The binder covers a patch of the YHS domain protein from an Anaerolineales bacterium where helices and loops meet. Tyrosine and phenylalanine rings lie there beside a few charged side chains and a glycine-rich loop bearing a valine.

Target sequence: MSQLNLANNLAVHGYDVVAYFDNTPKVGDPVLSVEHGGAVYYFANADNKQRFEANPAQFVPAYGGWCAYAMSEGKQFDIDPRSFKIVNGRLHLFYDGVGGRTIDFWNESEVDRIKKAEAVWQNN

Starting binder, a nanobody (VHH): QVQLVESGGGLVQAGGSLRLSCAASGSVSTIIATGWYRQAPGKERELVAAIFPALDLTYYADSVKGRFTISRDNAKNTVYLQMNSLKPEDTAVYYCAATSSIGLRDYWGQGTQVTVSS

A model of the two together, with the target as the first chain:
Amino acid sequence: MSQLNLANNLAVHGYDVVAYFDNTPKVGDPVLSVEHGGAVYYFANADNKQRFEANPAQFVPAYGGWCAYAMSEGKQFDIDPRSFKIVNGRLHLFYDGVGGRTIDFWNESEVDRIKKAEAVWQNN
Amino acid sequence: QVQLVESGGGLVQAGGSLRLSCAASGSVSTIIATGWYRQAPGKERELVAAIFPALDLTYYADSVKGRFTISRDNAKNTVYLQMNSLKPEDTAVYYCAATSSIGLRDYWGQGTQVTVSS
């Protein structure tokens, strides 16, 4: 059973998933929220909320919001919402902590990592 | 929750070797990553090596590649840093740090001094 990376139903630590597509992570406002697919999303402004509502599938993070690198190894790691990359039009998020930045390891073998992560996620 | 205790530091001549140990206790099954950091006087703390056991992944800073090796002994809940071909610029306090999967909490050891004389 696939599980989303949520904290009290909140996705992406409350960051605005639309804002990433403007290449600027932004903390969302709790009063500007949408419930979608069992998750709550906050938005930094009304325009981003409206864009999400018009096409949620475009903006929800890949792999349930888990670390993309860890997903390629069949593991579910939480992420740093400032560690991100748009890959094939989808928001990808990464662990960043005392072990280093998994986005760097992802970038070293991205084509292979995408293939593995997709396979793991589809079989959930 | 998690406690980390470093050991194995000391004084060594350039070209020599040391093995640092980071013994973990407490909720050790929750640890997902362990890193060795170092801080020389007047410099910022830097990540030297890290291990993610579940990902079969190790990381090394460019300054230590080929000289340092990180490893773990799951039975002892201990992570090691084997430091070979030591140079005076490796002189620093070395810290062990670990991240728990629970809340991604970070834990730090007290540090162990490594001094490399010319």

Numbering runs sequentially along each chain, with no antibody scheme. All structures and binding outcomes are computational estimates, and none has been measured. Each trial alters the baseline, the best design so far.

## Trial 1: Position 52

Variant p.Phe52Gly is predicted to behave as a severely compromised binder. Phe52, in CDR2, rests against target Phe77, Tyr95 and Gly99. Glycine removes the whole side chain, probably leaving a hollow between the partners, and no reliable binding pose emerges.

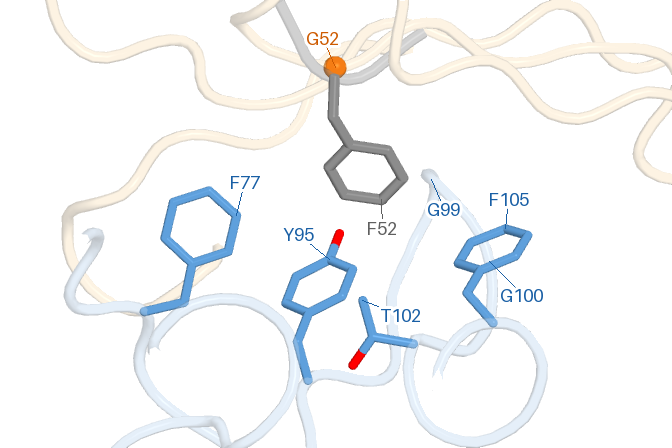
The p.Phe52Gly variant is laid onto the baseline pose, with the old side chain gray, the new residue orange and target residues, including Phe77, Tyr95 and Gly99, blue. Here and below, any dashes link polar atoms that lie close in one sampled model; the text counts only contacts that most of the models share.

## Trial 2: Position 99

Introduced into the binder, p.Thr99Phe gives a predicted affinity that is greatly reduced. Thr99, in CDR3, hydrogen-bonds to target Tyr95. Phenylalanine has no hydroxyl and needs far more room, either of which could explain why the variant cannot be placed with confidence.

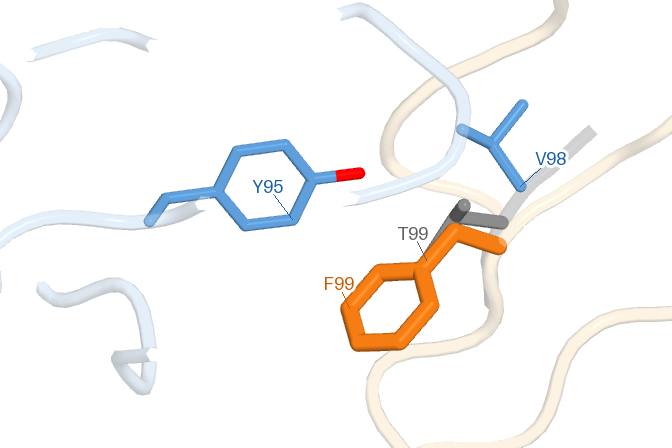
The p.Thr99Phe swap is shown with target Tyr95 and Val98.

## Trial 3: Position 52

In the model, p.Phe52Leu leaves the nanobody a weaker binder. Leucine only grazes target Phe77, Tyr95, Val98 and Gly99, and binder Tyr37, in the framework, loses its hydrogen bond to the target Val98 backbone. Hydrophobicity alone apparently cannot replace a broad, flat ring.

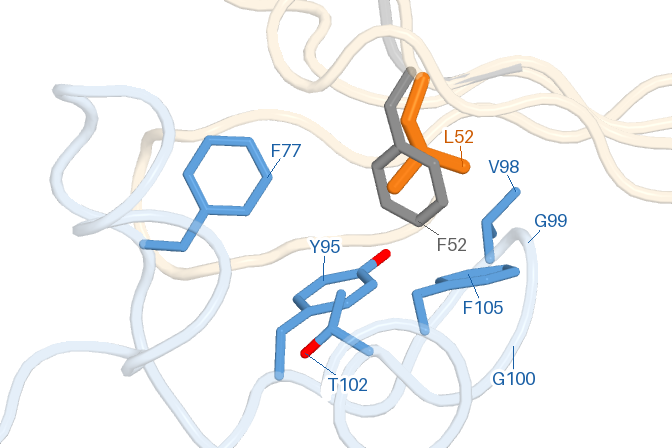
The p.Phe52Leu swap appears near target Phe77, Tyr95, Val98 and Gly99.

## Trial 4: Positions 31 and 57

The p.Ile31Leu/p.Leu57Ala variant's computed affinity sinks far below the baseline. Ile31, in CDR1, has no steady target contact, whereas Leu57, in CDR2, leans on target Tyr69 and Phe105. The variant has no dependable pose. Lost cover for those rings is a plausible cause, but neither swap is tested alone.

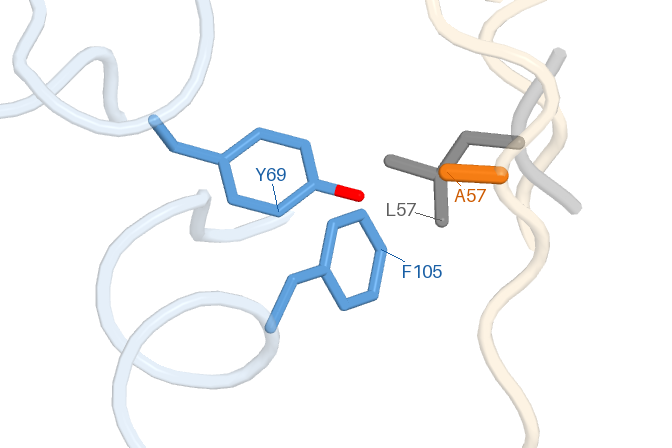
The p.Leu57Ala swap is shown with target Tyr69 and Phe105.

## Trial 5: Position 98

Variant p.Ala98Glu is predicted to behave as an improved binder and becomes the baseline. Both side chains at this CDR3 position merely brush target Val98, and binder Thr99 loses its hydrogen bond to target Tyr95. The contacts do not explain the gain.

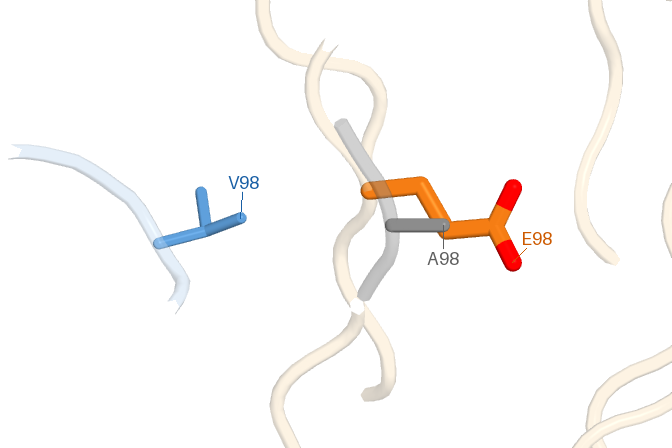
The p.Ala98Glu swap appears beside target Val98.

## Trial 6: Position 102

Introduced into the binder, p.Ile102Val gives a modelled affinity that is essentially conserved. Neither side chain at this CDR3 position steadily touches the target, so one carbon fewer probably matters little. The baseline keeps isoleucine.

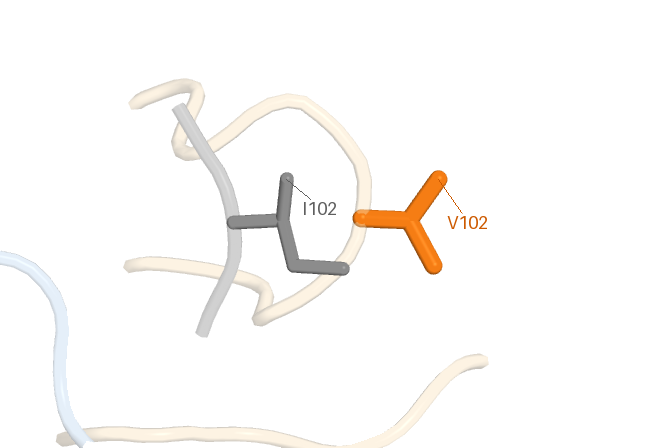
For p.Ile102Val, the old binder is laid onto the new pose, with no target residue close enough to draw.

## Trial 7: Positions 33 and 99

Together, p.Ala33Glu/p.Thr99Ile leave the nanobody a much weaker binder by prediction. Ala33, in CDR1, skims target Tyr95, Val98 and Gly99, and binder Thr99 skims the first two. No convincing complex emerges with the larger side chains. They may crowd the target loop, although their effects cannot be separated.

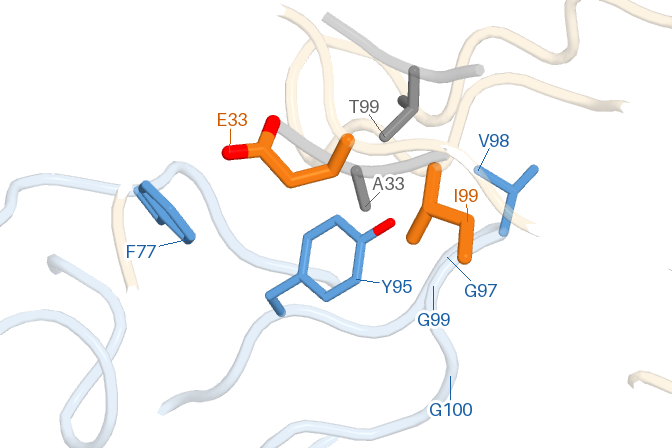
The p.Ala33Glu/p.Thr99Ile variant is laid onto the baseline pose near target Tyr95, Val98 and Gly99.

## Trial 8: Position 52

Now combined with binder Glu98, p.Phe52Leu gives an expected affinity that sinks below the baseline. Phenylalanine here reaches target Phe77, Tyr95, Gly99, Thr102 and Phe105, while leucine keeps only Tyr95 and Gly99. Binder Ala54 also parts from target Lys75. Leucine again seems too small to span the site.

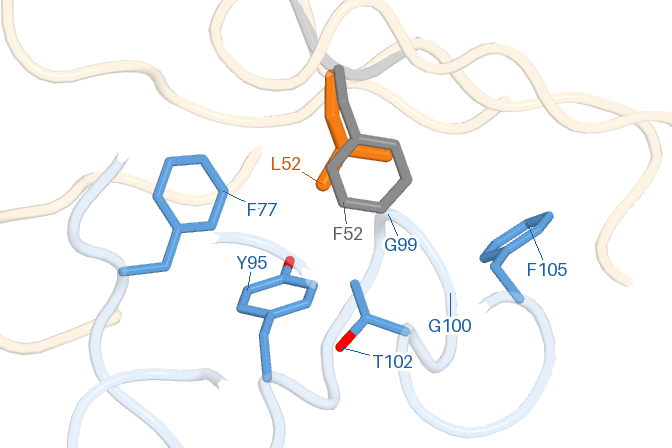
The p.Phe52Leu swap is shown among target Phe77, Tyr95, Gly99, Thr102 and Phe105.

## Trial 9: Position 33

Variant p.Ala33Val is predicted to behave as a compromised binder. Valine presses against target Val98, where alanine only skims Tyr95, Val98 and Gly99. Firmer contact need not help, and a branched, nonpolar group may sit poorly beside the loop's polar backbone.

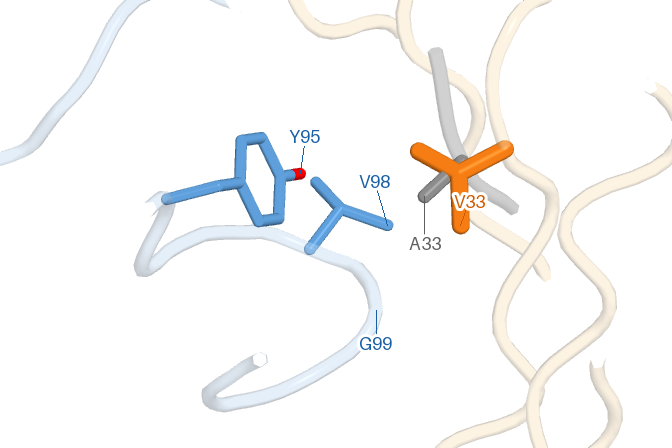
The p.Ala33Val swap appears with target Tyr95, Val98 and Gly99.

## Trial 10: Position 101

Introduced into the binder, p.Ser101Thr gives a computed affinity that is about level with the baseline. Neither residue at this CDR3 position holds a steady target contact. Binder Leu104 loses touch with target Asp78 at no evident cost, and the baseline keeps serine.

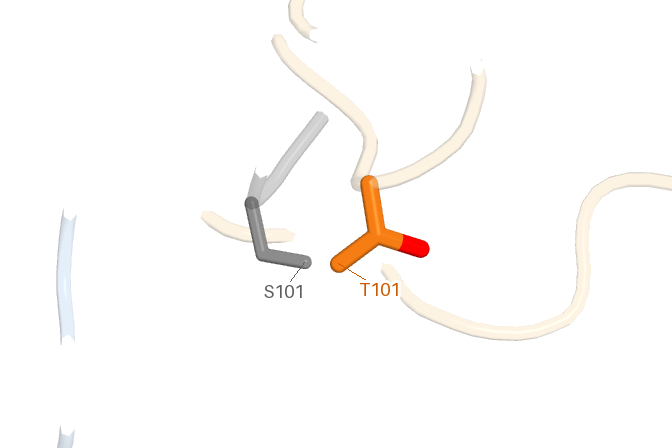
For p.Ser101Thr, the old binder is laid onto the new pose, with no target residue near enough to show.

## Trial 11: Position 98

In the model, p.Glu98Trp leaves the nanobody a weaker binder. Despite its size, tryptophan only brushes target Val98, as glutamate does. The contacts offer no explanation for the decline.

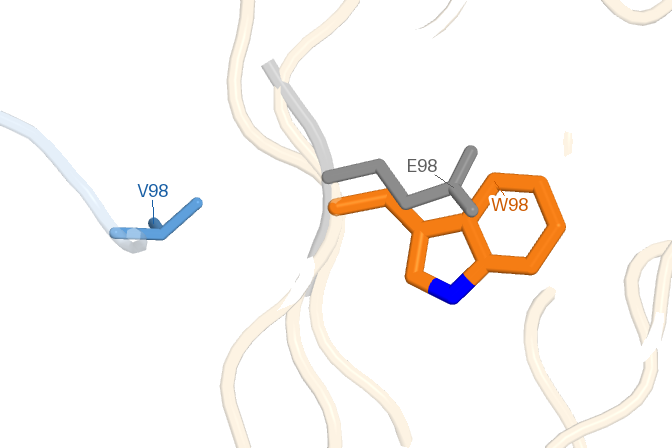
The p.Glu98Trp swap is shown beside target Val98.

## Trial 12: Position 59

The p.Tyr59Val variant's predicted affinity rises above the baseline, and the swap is carried forward with binder Glu98. Valine preserves this CDR2 position's contact with target Phe105. Elsewhere, binder Ala33 settles against target Val98, and binder Leu47 against target Gly99. Binder Tyr37 leaves target Val98 and moves its hydrogen bond to the Gly99 backbone, while binder Phe52 loses target Thr102. The smaller side chain may let the nanobody seat itself differently on the loop.

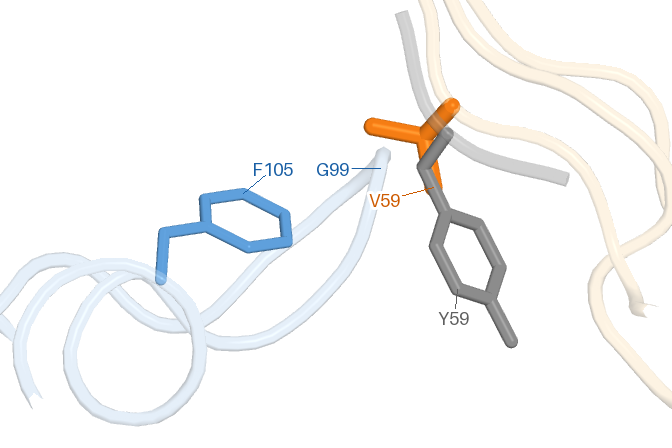
The p.Tyr59Val swap appears with target Gly99 and Phe105.

## Trial 13: Position 52

Variant p.Phe52Met is predicted to behave as a compromised binder. Methionine retains target Tyr95 and Gly99 but loses Phe105. Binder Ala33 and Leu47 give up their new contacts, binder Tyr37 returns to target Val98, and binder Leu57 meets target Tyr69. A flexible chain seems a poor substitute for a rigid ring among these aromatic neighbours.

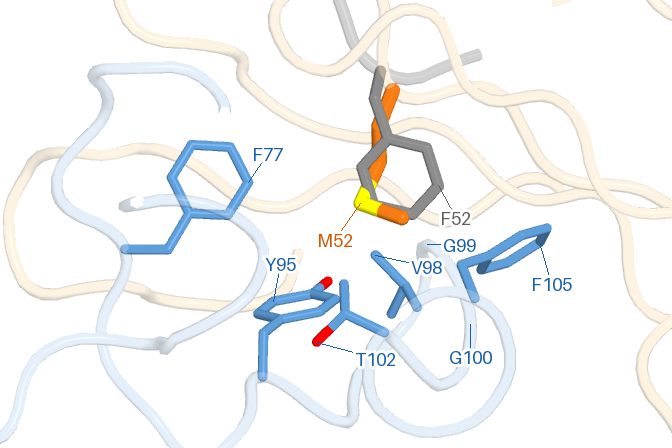
The p.Phe52Met swap is shown near target Tyr95, Gly99 and Phe105.

## Trial 14: Positions 33 and 98

Introduced into the binder, p.Ala33Asp/p.Glu98Ala gives a predicted affinity that is improved, and both swaps join Val59 in the baseline. Where binder Ala33 rests only on target Val98, aspartate lies against Tyr95, Val98 and Gly99 and hydrogen-bonds to Tyr95 and the Gly99 backbone. Binder position 98, back to its original alanine, still just brushes target Val98.

Binder Tyr37 shifts its hydrogen bond from the target's Gly99 backbone to that of Val98 and rests on the valine again. Binder Thr99 trades packing against target Val98 for Gly97, and binder Leu47 leaves target Gly99. A short carboxylate suits hydroxyl and backbone amide partners, which makes Asp33 a plausible contributor, but no variant isolates it.

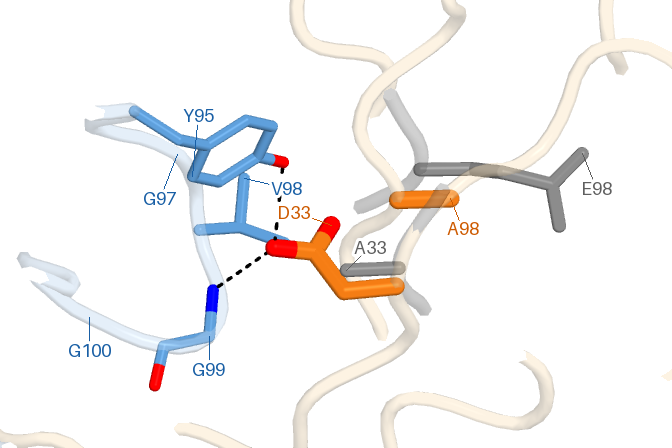
The p.Ala33Asp/p.Glu98Ala swaps appear with target Tyr95, Gly97, Val98 and Gly99.

## Trial 15: Position 106

By prediction, p.Asp106Leu leaves the nanobody a far weaker binder. Both side chains at this CDR3 position lie against target Val98, but binder Phe52, Ala54 and Leu104 lose target Phe105, Lys75 and Tyr95, respectively. Such scattered losses suggest that aspartate helps maintain the shape of CDR3 or the angle of docking.

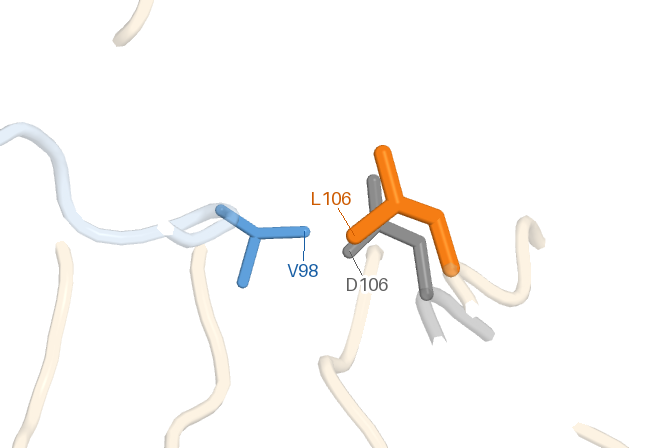
The p.Asp106Leu swap is shown beside target Val98.

## Trial 16: Position 52

The p.Phe52Tyr variant's modelled affinity sinks below the baseline. Tyrosine keeps the ring's contacts with target Tyr95, Gly99 and Phe105 and adds hydrogen bonds to the Gly99 and Gly100 backbone. Binder Leu57 and Thr99 also gain contact with target Tyr69 and Val98, respectively. However, binder Asp33 no longer nestles against target Gly99, and binder Thr99 loses a hydrogen bond to target Tyr95. The added hydroxyl may disturb its neighbours more than its own bonds repay.

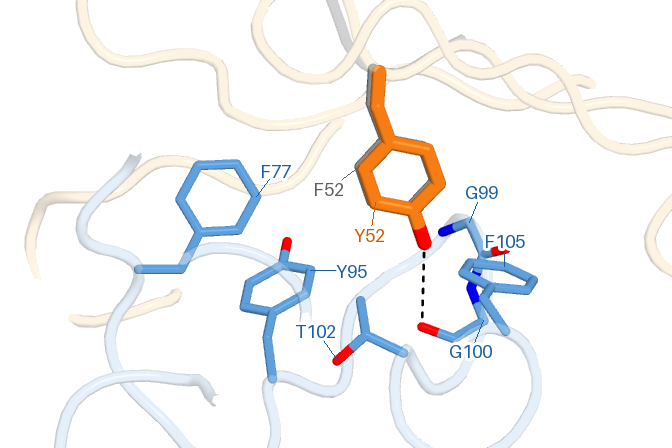
The p.Phe52Tyr swap appears with target Tyr95, Gly99, Gly100 and Phe105.

## Trial 17: Positions 50 and 97

Variant p.Ala50Gln/p.Ala97Asp is predicted to behave as a severely compromised binder. Ala50, in CDR2, fits against target Gly99, and Ala97, in CDR3, against target Val98. The variant yields no trustworthy pose. Larger polar groups may clash or be buried without partners, though either swap could be responsible.

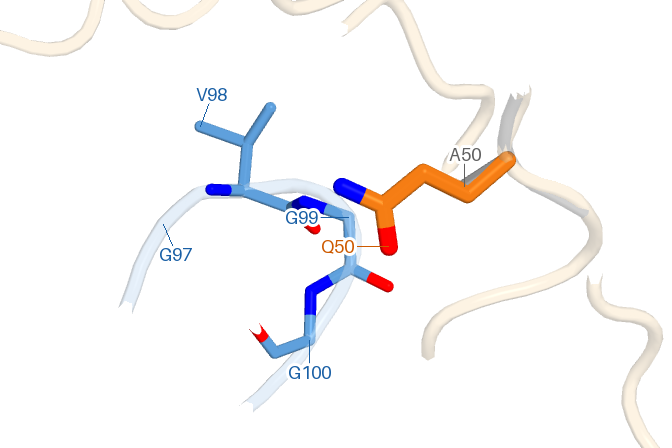
The p.Ala50Gln swap is shown near target Gly97, Val98, Gly99 and Gly100, with the variant laid onto the baseline pose.

## What the target wants

The best design is the baseline from trial 14, which differs from the start by p.Ala33Asp/p.Tyr59Val and is predicted to bind far better, with a confidently modelled interface.

Final sequence: QVQLVESGGGLVQAGGSLRLSCAASGSVSTIIDTGWYRQAPGKERELVAAIFPALDLTVYADSVKGRFTISRDNAKNTVYLQMNSLKPEDTAVYYCAATSSIGLRDYWGQGTQVTVSS

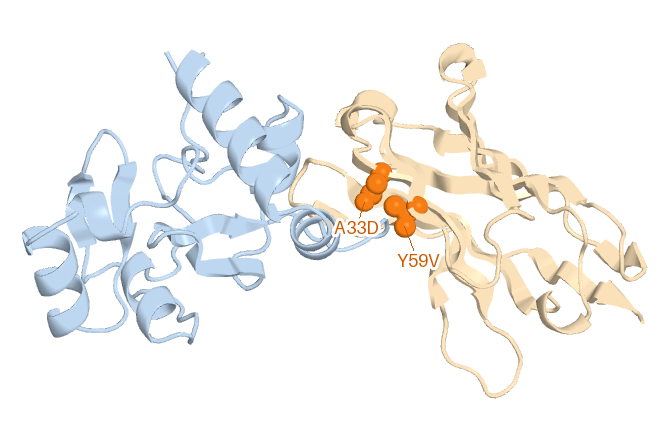
The final complex shows the target in pale blue and the binder in pale orange, with side chains that differ from the start as orange spheres.

The predictions favor a binder that closely surrounds the target loop from Tyr95 to Gly100. Binder position 52 calls for phenylalanine, which outperforms glycine, leucine, methionine and tyrosine. Around it, binder Asp33, Tyr37 and Thr99 supply hydrogen bonds to target Tyr95 and the loop backbone, while the binder's small Ala50 and Ala97 leave the loop room.

Farther out, hydrophobic binder residues Ile32, Ala54, Leu55, Leu57 and Leu104 cover the target's aromatic rings. Valine is favored over tyrosine at binder position 59, and aspartate strongly over leucine at 106, whereas 101 and 102 tolerate conservative swaps. The predictions argue against valine at binder position 33, tryptophan at 98, bulky nonpolar groups at 99, and larger polar groups at 50 and 97 together.